# Side-chain swaps in a minibinder for a bacterial DUF3791 protein

The target, a bacterial DUF3791 domain-containing protein: MDEKSQIIYMQTRLTRLAAERWKMSLPQVATLFEEKGVYHYIAKMWDLFHVEGDLAVLDDVKQYLDAKGATCG

The starting binder, 80 residues long: SFSSKTYAKFITIAIKYLQAGKEELALILAKDLAHVTKGQESGELTKEKLEEIIASYRKKFLAAGGDEADFEEFKSLLKQ

The binder meets a largely helical site with its first two helices. Helix 1 lies across the target from Glu34 and Tyr39 to Thr12, Arg16 and Leu26. Helix 2 covers the target's N-terminal end, including Asp2, Lys4, Ile8 and Tyr9. All structures and outcomes here are computed predictions about the interface, not measurements.

## Y7T/L18Y

With Y7T/L18Y, predicted affinity falls sharply. In the starting helix 1, Tyr7 hydrogen-bonds to target Gln11 and rests against target Tyr39, while Leu18 lies among the target's Tyr9, Thr12, Arg13 and Arg16. The new design cannot be placed reliably, and either swap could be responsible.

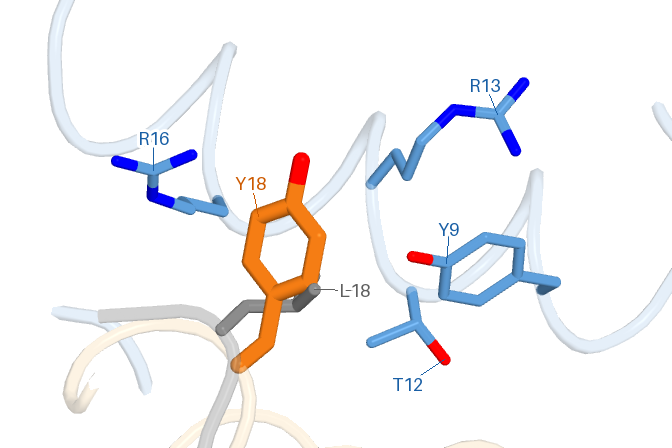
L18Y near target Tyr9, Thr12, Arg13 and Arg16, with the old side chain gray, the new one orange and target residues blue. In every panel, a dashed line is a polar contact in that particular model; the description keeps to bonds found in a majority of the models.

## A30I

A30I, in helix 2, is predicted to strengthen binding greatly, and this design becomes the running best. Alanine touches target Ile8 and Tyr9; isoleucine keeps both and reaches Ser5, probably filling space that a methyl group leaves empty. Nearby, binder Glu23 gains a hydrogen bond to target Tyr9, although binder Leu18 loses some packing.

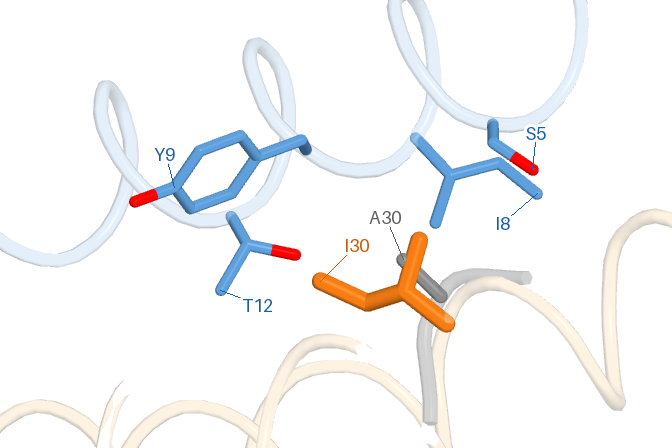
A30I with target Ser5, Ile8, Tyr9 and Thr12.

## T12F

Predicted affinity decreases steeply with T12F. Thr12, on binder helix 1, only grazes target Ala30, whereas phenylalanine presses against both Pro27 and Ala30. Meanwhile binder Tyr7, Ala8 and Gln19 lose contacts, which suggests that the ring props the helix away from the surface.

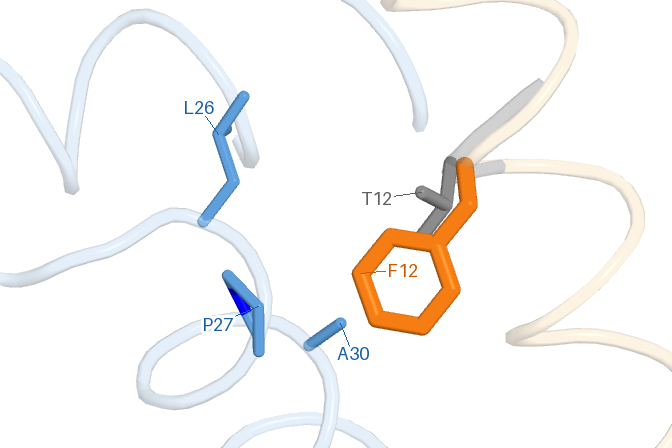
T12F beside target Leu26, Pro27 and Ala30.

## K31R/A34L

The helix 2 pair K31R/A34L is predicted to weaken binding severely. In the running best, binder Lys31 touches target Met1, and binder Ala34 sits against target Lys4 and Ser5. No dependable complex emerges after the swaps. Leucine may be too large for that spot, but its effect cannot be separated from the arginine's.

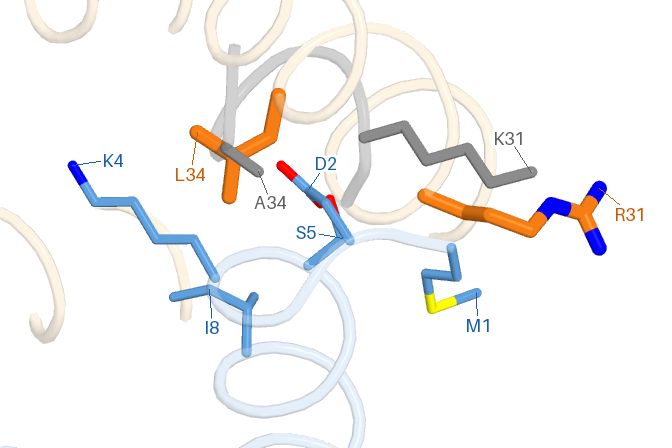
K31R/A34L with target Met1, Asp2, Lys4, Ser5 and Ile8.

## Y7A

Y7A makes predicted affinity fall far below the running best. Trimming binder Tyr7 removes both the hydrogen bond to target Gln11 and the ring that lies against target Gln11, Glu34 and Tyr39. The binder no longer docks convincingly, so this side chain appears to be an anchor.

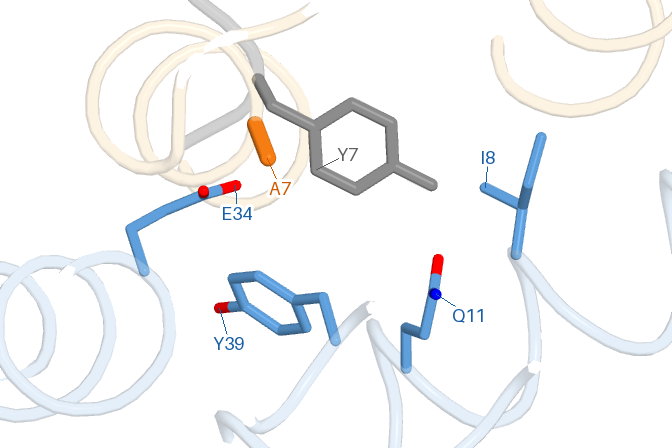
Y7A laid onto the earlier design's pose, with target Ile8, Gln11, Glu34 and Tyr39.

## I15E

I15E is predicted to diminish binding greatly. Ile15, on binder helix 1, contacts target Thr12, Thr15 and Leu26. Glutamate gives up Thr15 and forms a salt bridge with target Arg16. That pairing probably fails to repay the cost of stripping water from a carboxylate beside a leucine.

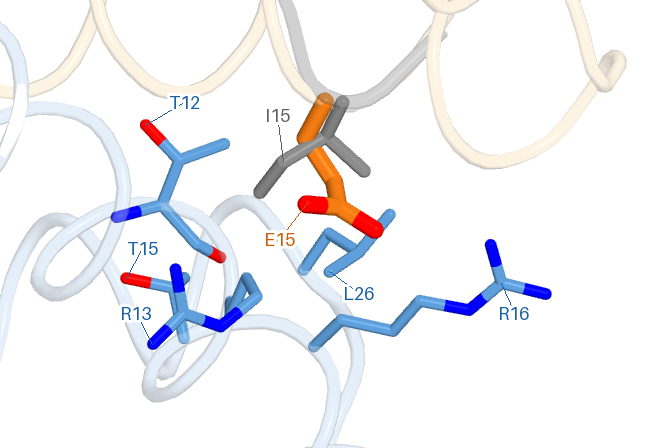
I15E among target Thr12, Arg13, Thr15, Arg16 and Leu26.

## S4E

S4E brings a large decrease in predicted affinity. Ser4, early in binder helix 1, lies against target Glu34, so a glutamate here would put like charges together. The binder adopts another pose, perhaps because of that repulsion, and its Glu4 forms a salt bridge with target Lys4.

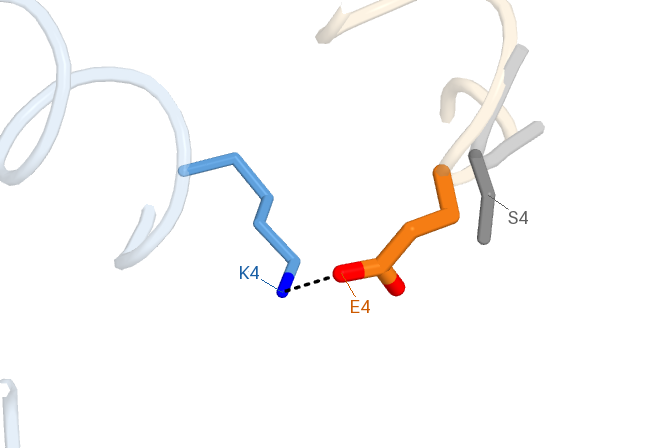
S4E and target Lys4, with the old binder laid onto the new pose.

## L33M/A34V

With L33M/A34V, predicted affinity falls a long way. On binder helix 2, Leu33 leans on target Ile8 and Ala34 fits against target Lys4 and Ser5; after the swaps, the binder's placement is uncertain. Both designs that enlarge binder position 34 fare badly, which suggests a tight space, though each carries a second swap that could be the cause.

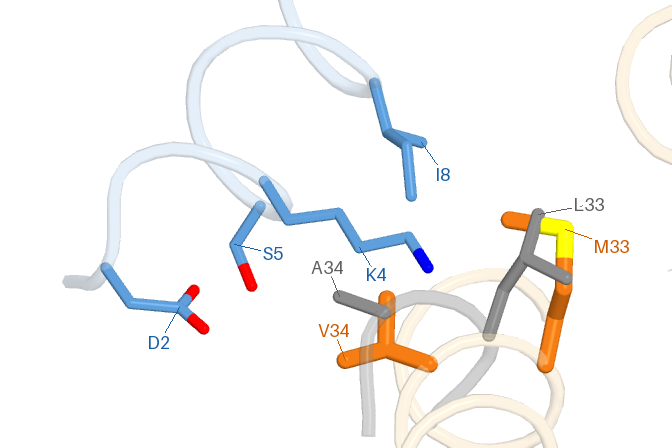
L33M/A34V with target Asp2, Lys4, Ser5 and Ile8.

## I11A/L27M

Together, I11A/L27M are predicted to weaken binding by a wide margin. The binder shifts: its position 11, on helix 1, exchanges target Thr12 and Thr15 for Ile8, and its position 27, on helix 2, keeps target Tyr9 but trades Met1 for Thr12. Losing the isoleucine's bulk could unseat helix 1, though neither swap is tested alone.

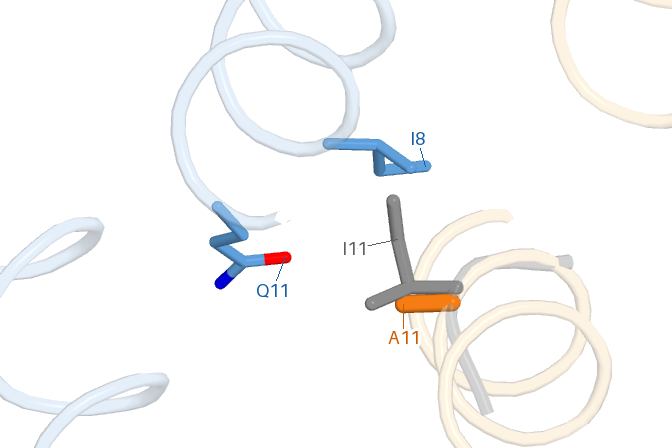
I11A with target Ile8 and Gln11, the old binder laid onto the new pose.

## F10L/T12V

F10L/T12V is predicted to boost binding, and both helix 1 swaps join A30I in the running best. Binder position 10 makes no lasting contact with the target as either residue. At position 12, valine replaces threonine's hydroxyl with a methyl group, and a glancing touch on target Ala30 gives way to packing against target Leu26. A compact nonpolar group plausibly suits this greasy patch better than a hydroxyl or a large ring, although Leu10 could also contribute through the binder's own fold.

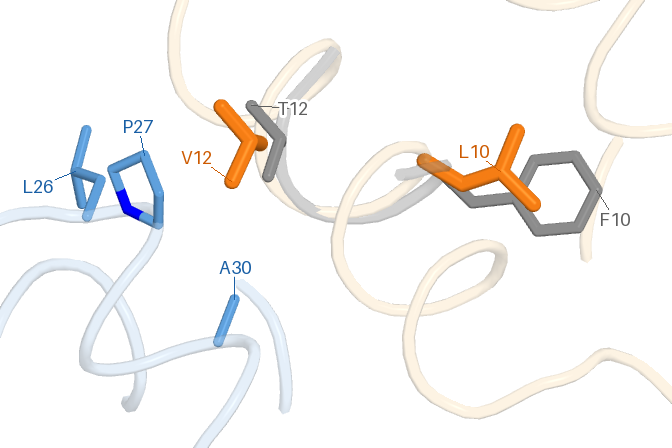
F10L/T12V with target Leu26, Pro27 and Ala30.

## I15A

With I15A, predicted affinity increases, and the swap is carried forward. The isoleucine touches target Thr12, Thr15, Arg16 and Leu26, and alanine keeps only Leu26. The gains come earlier in helix 1: binder Ser4 hydrogen-bonds to target Glu34, binder Ala8 meets the same residue, and binder Ile11 reaches target Tyr39. The smaller side chain probably lets the helix settle more snugly, which a long, charged glutamate would not allow.

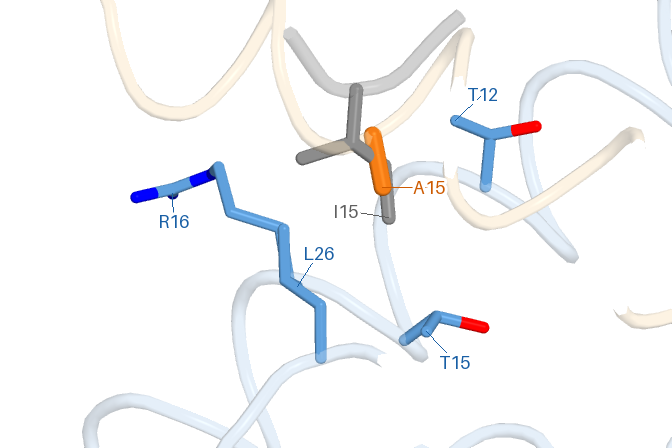
I15A among target Thr12, Thr15, Arg16 and Leu26.

## L27V

L27V leaves predicted affinity about where it is, so the running best keeps its leucine. The shorter valine on helix 2 loses target Met1 but stays against target Tyr9, and binder Glu23 adds some packing on that tyrosine. The reach from this position to Met1 seems dispensable.

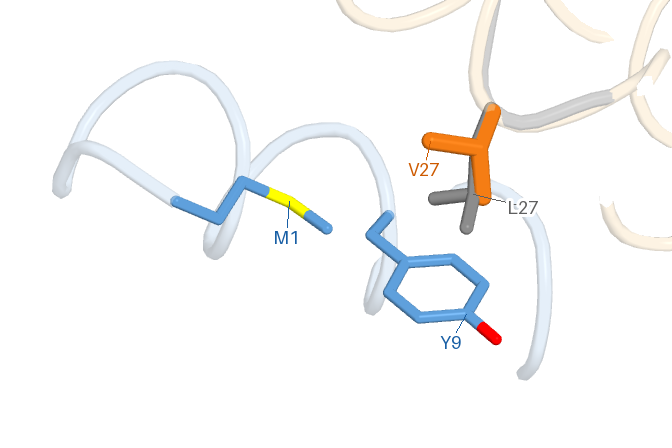
L27V beside target Met1 and Tyr9.

## Q19E

Q19E makes little difference to predicted binding and is not kept. Late in binder helix 1, Gln19 rests on target Leu26, whereas glutamate lies against target Arg16. The charges are complementary, but no salt bridge appears, and one modest contact seems simply to replace another.

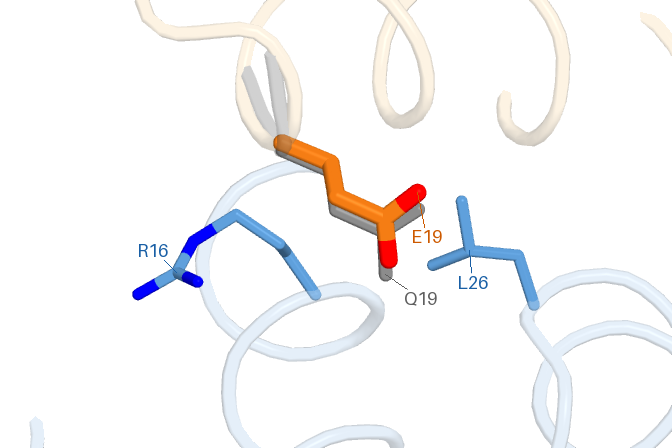
Q19E with target Arg16 and Leu26.

## Y7F

With Y7F, predicted affinity holds roughly steady, and tyrosine stays in the running best. Phenylalanine cannot hydrogen-bond to target Gln11, yet it still lies against Gln11 and Tyr39 and also touches target Ile8. Set beside the large predicted loss with alanine, this suggests that the ring matters much more than its hydroxyl.

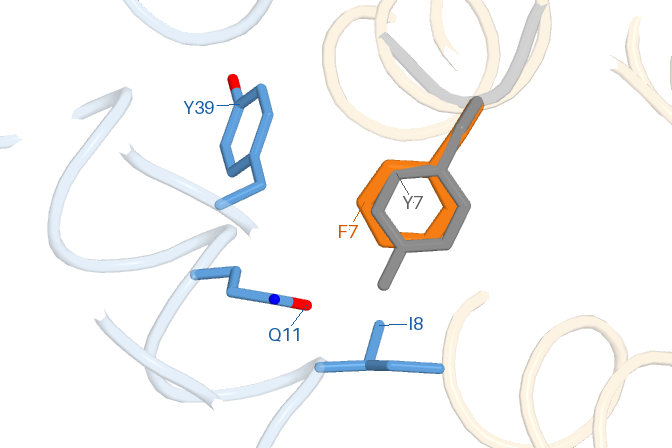
Y7F with target Ile8, Gln11 and Tyr39.

## V12L/I30T

V12L/I30T is predicted to bind about as well as the running best, and neither swap is kept. Leucine at binder position 12 retains target Leu26 and Pro27 and adds Ala30. Threonine at binder position 30 holds target Ile8 and Tyr9 but lets go of Ser5 and Thr12. Several helix 1 contacts rearrange, and binder Glu23 loses its hydrogen bond to target Tyr9. Gains and losses may cancel, or threonine's branched shape may stand in adequately for isoleucine.

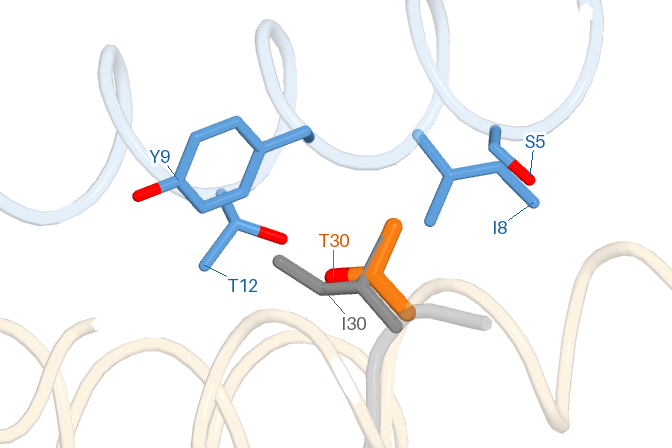
I30T with target Ser5, Ile8, Tyr9 and Thr12.

## Q19V/E41V

After Q19V/E41V, predicted affinity is essentially unchanged, and the running best stands. Where binder Gln19 rests on target Leu26, valine only brushes Leu26 and Arg16. At the far end of helix 2, replacing binder Glu41 removes a salt bridge with target Lys4 and leaves no persistent contact. Binder Leu18 also slips off target Tyr9. The contacts do not explain why these losses cost so little, though salt bridges exposed to water often contribute only weakly.

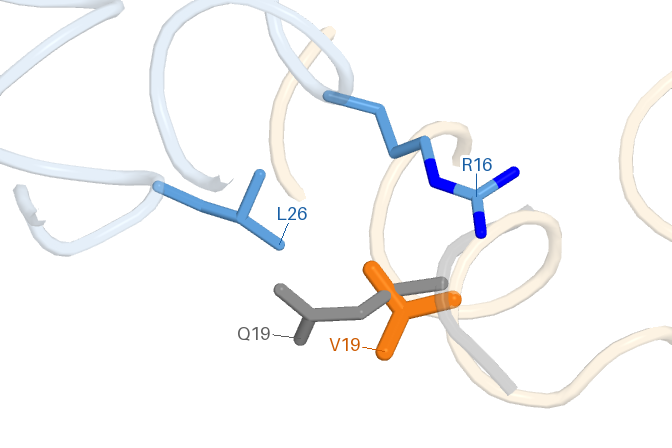
Q19V near target Arg16 and Leu26.

## The overall best: F10L/T12V/I15A/A30I

The best design carries F10L/T12V/I15A/A30I and is predicted to bind far more strongly than the start, with a confidently modelled interface.

Its sequence: SFSSKTYAKLIVIAAKYLQAGKEELALILIKDLAHVTKGQESGELTKEKLEEIIASYRKKFLAAGGDEADFEEFKSLLKQ

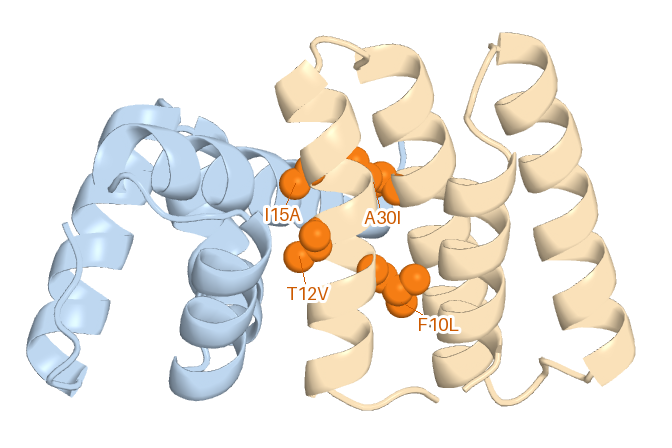
The whole final complex, target pale blue and binder pale orange, with the side chains changed by F10L/T12V/I15A/A30I as orange spheres.

## What this target wants from a binder

The predictions favor two helices whose side chains are closely matched in size to the surface beneath them. On binder helix 1, they favor an aromatic ring at position 7, against target Gln11 and Tyr39, and a small alanine at position 15. A medium aliphatic residue at position 12 appears to suit target Leu26 and Pro27. Binder Ile11 and Leu18 are sensible to retain, although the evidence for these last three choices comes from paired swaps.

On binder helix 2, the clearest preference is for isoleucine over alanine at position 30, covering target Ser5, Ile8 and Tyr9. Position 34 is probably best left small. Around the edges, binder Lys5 pairs with target Glu34 and binder Lys38 with target Asp2, though neither pairing is tested, while binder positions 19, 27 and 41 tolerate some change.

The predictions disfavor cutting binder position 7 back to alanine, placing a bulky ring at 12, or putting glutamate at 4 or 15. Both of those glutamates form a new salt bridge while predicted affinity falls sharply, so a charge pair seems a poor trade for a close fit along the helices.